# Side-chain changes in a minibinder against a putative gamma-glutamylcyclotransferase

The target was a putative gamma-glutamylcyclotransferase from Bacteroidota, or one domain of it: MHYLFSYGTLQDPEIQEQLFGRKMKAEPDVLLGYELSSQKAYGQYPQITKSQNADAKIEGVALELSEEELERADNYEGPEYTRISVRLKSGKPAWAYVAK

The starting design was an 89-residue minibinder: MSFVEQLEFLLKKLENTEDKEKKREIVVEIRDLILKAMKESGRDEDALEFHAVYKKYYLKLRNDEGFDEDLKEYIKILREVKEEAEKAQ

Co-folded model of the target and the binder:
Amino acid sequence: MHYLFSYGTLQDPEIQEQLFGRKMKAEPDVLLGYELSSQKAYGQYPQITKSQNADAKIEGVALELSEEELERADNYEGPEYTRISVRLKSGKPAWAYVAK
Amino acid sequence: MSFVEQLEFLLKKLENTEDKEKKREIVVEIRDLILKAMKESGRDEDALEFHAVYKKYYLKLRNDEGFDEDLKEYIKILREVKEEAEKAQ
């Protein structure tokens, strides 16, 4: 049982259905202390970085995933991303993808 | 083995595998091989373009309906990657 915080394409219910084969209960949530980087890692992949701005936040959704579903998400995101452990504004411990 | 030889091996393995979940695993292996080769060659924009194509087909291949047709389309793309590499030798 894992929470994955999605700020990218995994927020899209159509992509969730295709990838996981089920309708997801996506709970709105917030990752505090991070900001979207306009930095172009490998051209155009969005990434998040820790922010010096105390008010920085990223809005997204928390997805509750099984271990198998998390492996599918890893395969979908690919080798340029890795998961880090975060705590969301709601208090949920979660994974978030960041660019390597 | 060379990139071309490794890609041909994986493509033949993909074409000769019947189990869909094993096919999906091979598709991931091929992704890793191609992205590594493009990055090692300094082809960062090509790697981004290929990665987007991979994501599109990985999602399509999670669906059993149309799987064979989608896989055939993707294999054509992968064989074009192989042919490009052969010409660059």

The binder's second and third helices faced a site formed by the target's helical residues Ile15, Gln18, Leu19, Arg72 and Asn75 to Glu77, and its loop segments Tyr42 to Tyr45 and Gly78 to Glu80. All structures and effects on binding were computed, not measured. Each variant was made from, and compared with, the best design so far, called the incumbent.

## The Leu19 patch and the Tyr45 loop

The first variant combined D32Y and Y58N. Binder Asp32 had only grazed target Pro79, whereas Tyr58 had rested against target Leu19, Asn75 and Tyr76. The thing to know about this pair is that it greatly weakened the predicted interaction. No reliable complex emerged. Losing the ring at 58 was a plausible cause, but the changes were not separated.

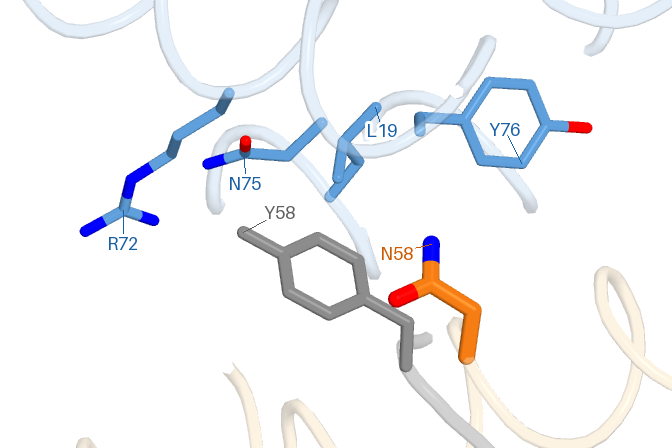
Y58N beside target Leu19, Arg72, Asn75 and Tyr76, with the old side chain gray, the new one orange and target residues blue. Throughout, dashed lines are the polar contacts of just the one model drawn; the text goes by what most predictions agree on, which may be fewer bonds.

R62D replaced a binder arginine that touched target Leu19 and the like-charged Arg72. When it came to this charge reversal, predicted binding got far worse. The binder could not be placed with confidence. Although aspartate might attract target Arg72, a short, charged side chain probably made a poor neighbor for hydrophobic Leu19.

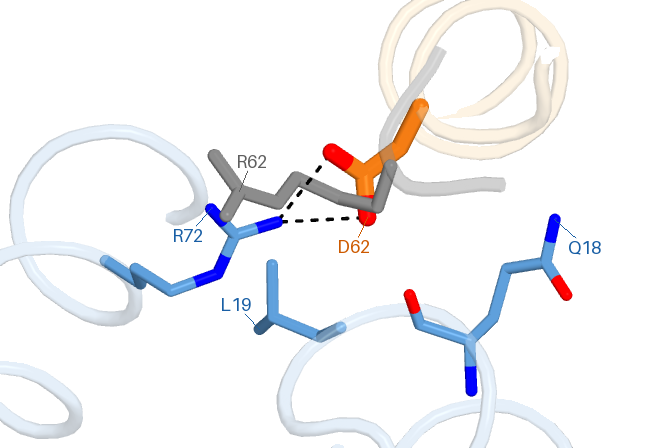
R62D beside target Gln18, Leu19 and Arg72.

R62Q changed the same arginine, together with L48Y, whose leucine had touched target Tyr42, Gly43 and Tyr45. Predicted binding under this pair was improved, and the variant became the incumbent. Binder Tyr48 lay against target Gln44 and Tyr45, Gln62 kept the contact with target Leu19, and Tyr58 gained a hydrogen bond to target Asn75. Added aromatic surface, relief of charge repulsion or both may have helped.

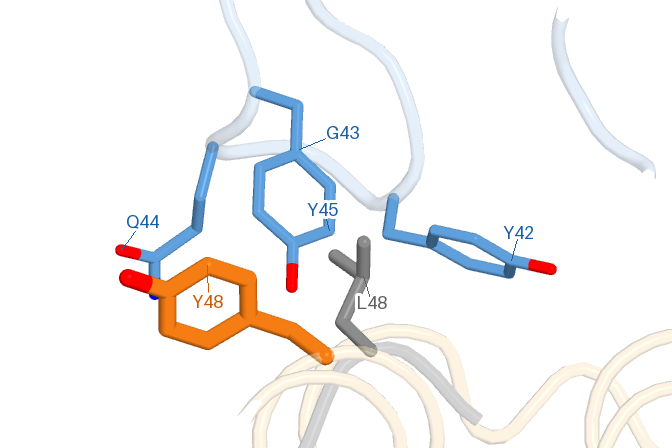
L48Y beside target Tyr42, Gly43, Gln44 and Tyr45.

Y48E removed that tyrosine from the target loop, while L59M replaced a binder leucine nestled among target Ile15, Gln18, Leu19 and Tyr76. Together they sharply weakened the modelled interaction, leaving no dependable pose. Exchanging a ring for a carboxylate was the more drastic change and the likelier cause.

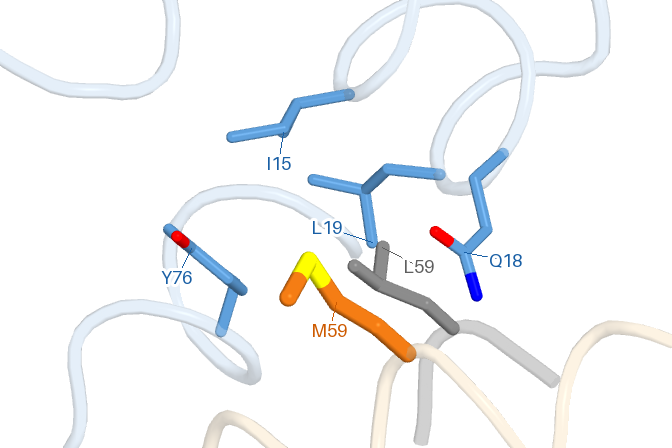
L59M among target Ile15, Gln18, Leu19 and Tyr76.

## Around Asn75, Tyr76 and the neighboring loop

K55Y and L59I altered a binder lysine lying against target Tyr76 and the same nestled leucine. With these changes, computed binding got much worse. No convincing complex was available to show whether the bulky ring or isoleucine's branching near the backbone was responsible.

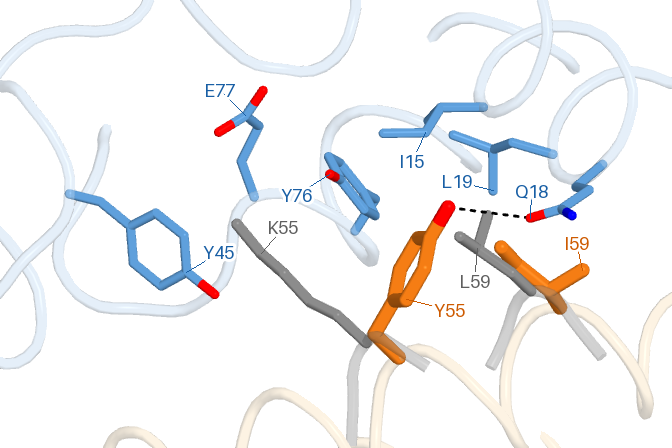
L59I and K55Y with target Ile15, Gln18, Leu19, Tyr45, Tyr76 and Glu77.

K55Y was then made alone, again replacing the lysine on target Tyr76. Predicted binding under this change was severely impaired, with no reliable placement, so K55Y sufficed to explain the preceding result. A flexible, positive side chain near target Glu77 may have fitted where a rigid ring could not.

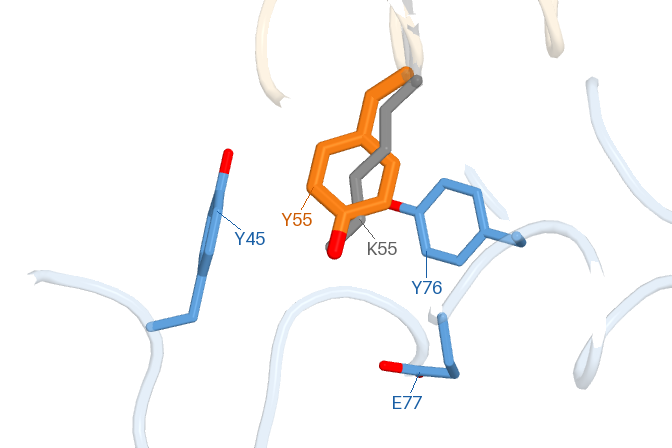
K55Y beside target Tyr45, Tyr76 and Glu77.

D32E and D44E lengthened binder aspartates that had brushed target Pro79 and Tyr42, respectively. The point about this pair is that it left the predicted interaction about the same, and the incumbent stayed. Binder Glu32 made no steady contact, while Glu44 met target Tyr42 and Gly43 and hydrogen-bonded to the latter's backbone. These added contacts brought no evident net benefit.

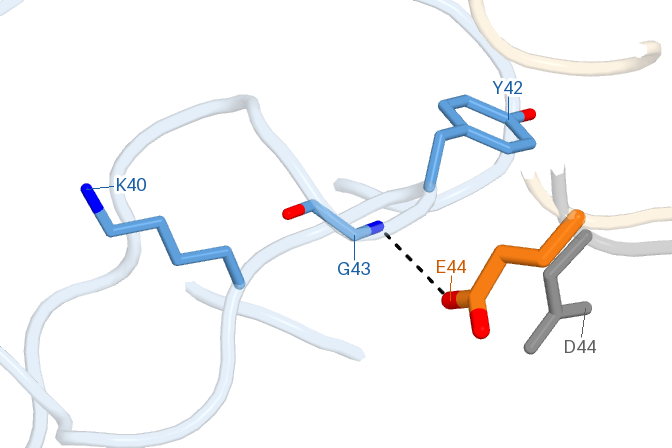
D44E beside target Lys40, Tyr42 and Gly43.

V28A shortened a binder valine touching target Asn75, and K55Y again replaced the lysine on target Tyr76. As for this combination, expected binding got far worse, and no credible pose was found. Because K55Y had done as much alone, the effect of V28A remained unknown.

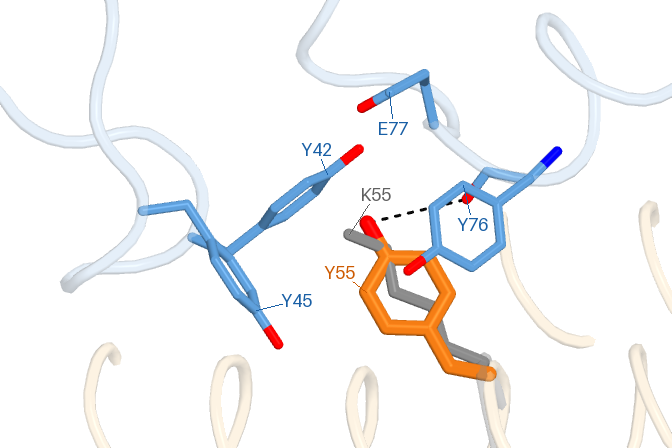
K55Y with target Tyr42, Tyr45, Tyr76 and Glu77.

Y54V replaced a binder tyrosine hydrogen-bonded to the backbone of target Asn75. Modelled binding under Y54V was greatly impaired, and the binder's position became uncertain. Valine removed both hydroxyl and ring and is less suited to helices, so the lost bond was not necessarily the cause.

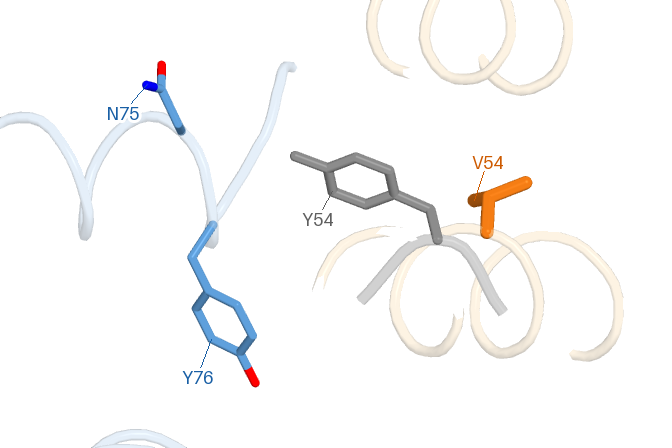
Y54V beside target Asn75 and Tyr76.

A52E extended a binder alanine that had scarcely reached target Tyr45. The thing to know about A52E is that it greatly strengthened the predicted interaction, giving a new incumbent. Binder Glu52 both leaned against that tyrosine and hydrogen-bonded to it, while binder Asp44 and Lys55 gained contacts with target Tyr42 and Tyr45, respectively. Glutamate probably supplied both reach and an acceptor for the tyrosine hydroxyl.

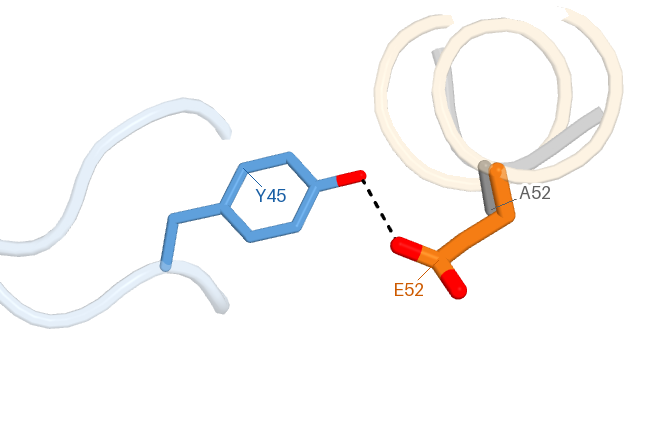
A52E beside target Tyr45.

## From Leu19 and Arg72 across to Glu80

Y58E and L59I changed binder neighbors that both touched target Leu19 and Tyr76, the tyrosine also bonding to Asn75. When it came to this pair, predicted binding got much worse, without a trustworthy complex. As with Y58N, loss of the ring was a reasonable suspect, but it was again not isolated.

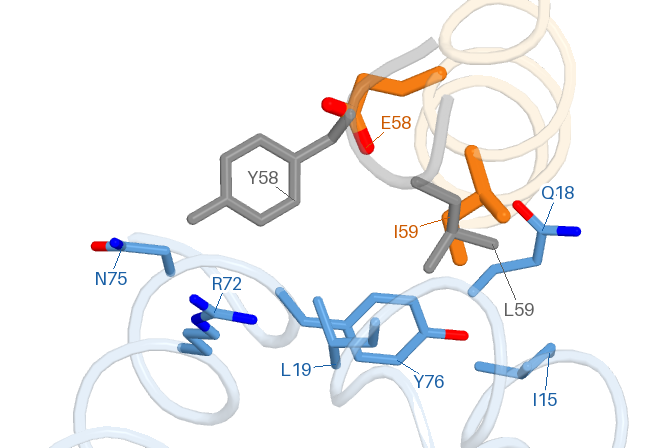
L59I and Y58E with target Ile15, Gln18, Leu19, Arg72, Asn75 and Tyr76.

Y54F removed the hydroxyl bonded to target Asn75, and Q62W replaced the glutamine on target Leu19. Computed binding under these changes was improved, and both were carried forward. Binder Phe54 only skimmed target Asn75 and Tyr76, Trp62 lay against target Arg72, and Lys55 lost its contact with target Tyr45. A cation–π interaction between tryptophan and arginine may have contributed, although neither change was tested alone. Set against Y54V, the result suggested that position 54 needed its ring more than its hydrogen bond.

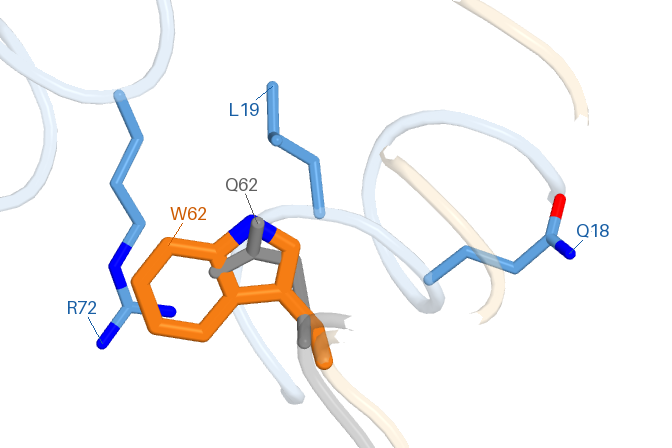
Q62W beside target Gln18, Leu19 and Arg72.

K39H replaced a binder lysine salt-bridged to target Glu80. This change left the predicted interaction essentially alone and was not kept. Binder His39 hydrogen-bonded to target Glu80 and reached Tyr42 and Tyr45. Elsewhere, binder Glu45 met target Gln44, but binder Leu35 and Ala47 lost touch with target Tyr42, and binder His51 traded packing against target Tyr45 for a bond to the Tyr76 backbone. Gains and losses apparently cancelled.

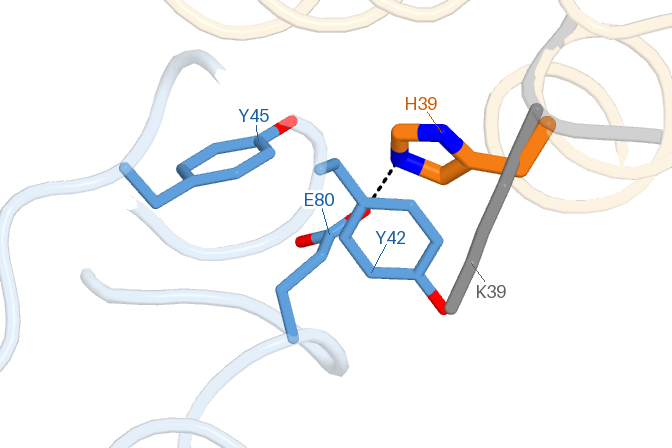
K39H beside target Tyr42, Tyr45 and Glu80.

## The Ile15 patch and the Tyr42 edge

L59M, now alone, replaced the leucine among target Ile15, Gln18, Leu19 and Tyr76. Here predicted binding stayed about where it was, and the incumbent stood. Methionine, flexible and similarly hydrophobic, kept the same partners. This pointed to Y48E as the harmful change in the earlier pair, although the background had since changed.

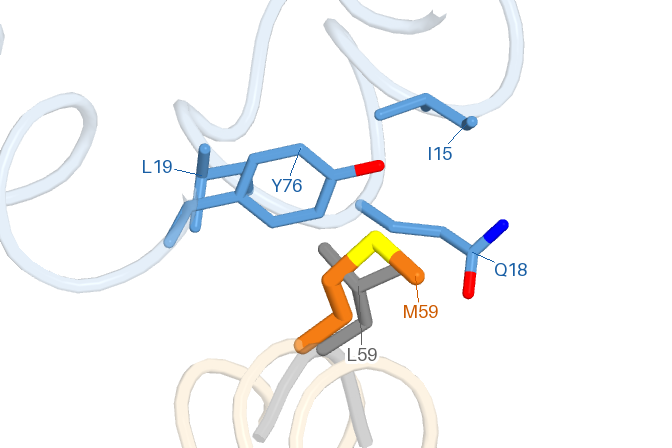
L59M with target Ile15, Gln18, Leu19 and Tyr76.

D44N neutralized a binder aspartate resting on target Tyr42. Expected binding under D44N was roughly preserved, and the change was not adopted. Asparagine made the same contact, suggesting that charge mattered little there.

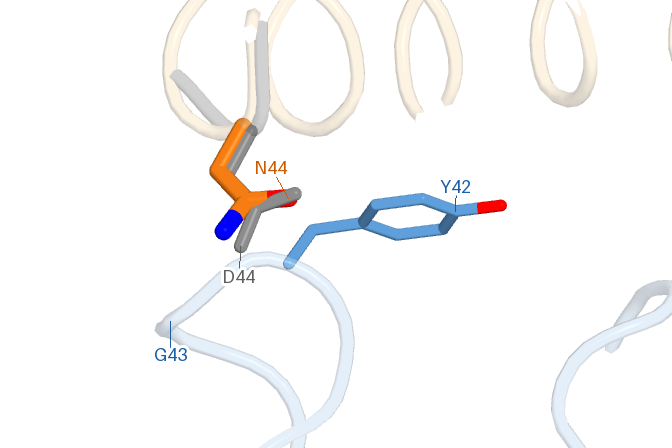
D44N beside target Tyr42 and Gly43.

Y48L and W62M replaced binder rings, the first against target Gln44 and Tyr45, the second against Arg72. The thing to note about this pair is that it weakened the predicted interaction, so the incumbent remained. Binder Leu48 touched target Tyr42, Gln44 and Tyr45, and Met62 met target Leu19 instead of Arg72. Target Tyr42 gained contact with binder His51 but lost binder Leu35 and Asp44. An aromatic side chain probably served better at one or both positions.

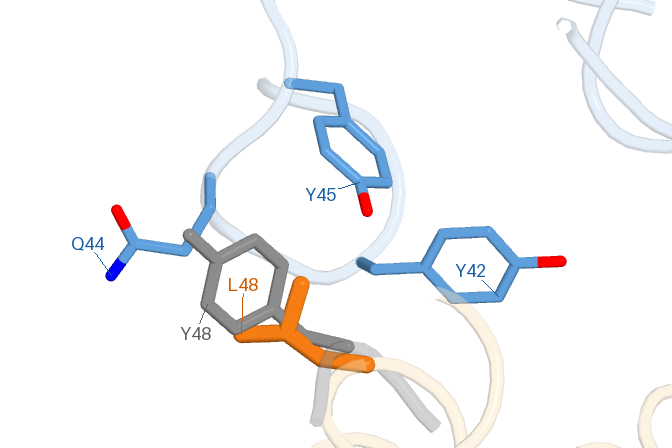
Y48L beside target Tyr42, Gln44 and Tyr45.

## The whole interface

The best design carried L48Y, A52E, Y54F and R62W, and was predicted to bind far better than the start: MSFVEQLEFLLKKLENTEDKEKKREIVVEIRDLILKAMKESGRDEDAYEFHEVFKKYYLKLWNDEGFDEDLKEYIKILREVKEEAEKAQ

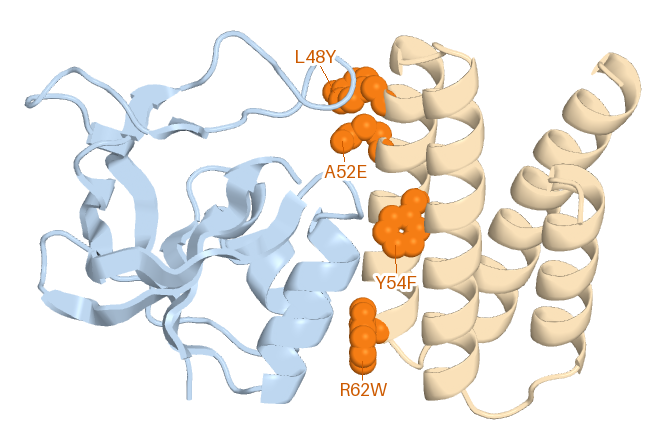
The final complex, with the target pale blue, the binder pale orange and side chains that differ from the start as orange spheres.

The predictions favored a binder whose third helix covered both the target's Tyr45 loop and its Leu19–Tyr76 surface. The clearest preference was for glutamate at binder position 52, hydrogen-bonded to target Tyr45. They also favored lysine at 55, an aromatic ring at 54, and leucine or methionine at 59. Tyrosines at 48 and 58 and tryptophan at 62 were supported only by paired changes. Binder positions 39 and 44 tolerated the polar alternatives tried.

The changes to avoid, on these predictions, were aspartate at 62, tyrosine at 55 and valine at 54, and, less certainly, smaller polar or acidic side chains in place of the rings at 48 and 58.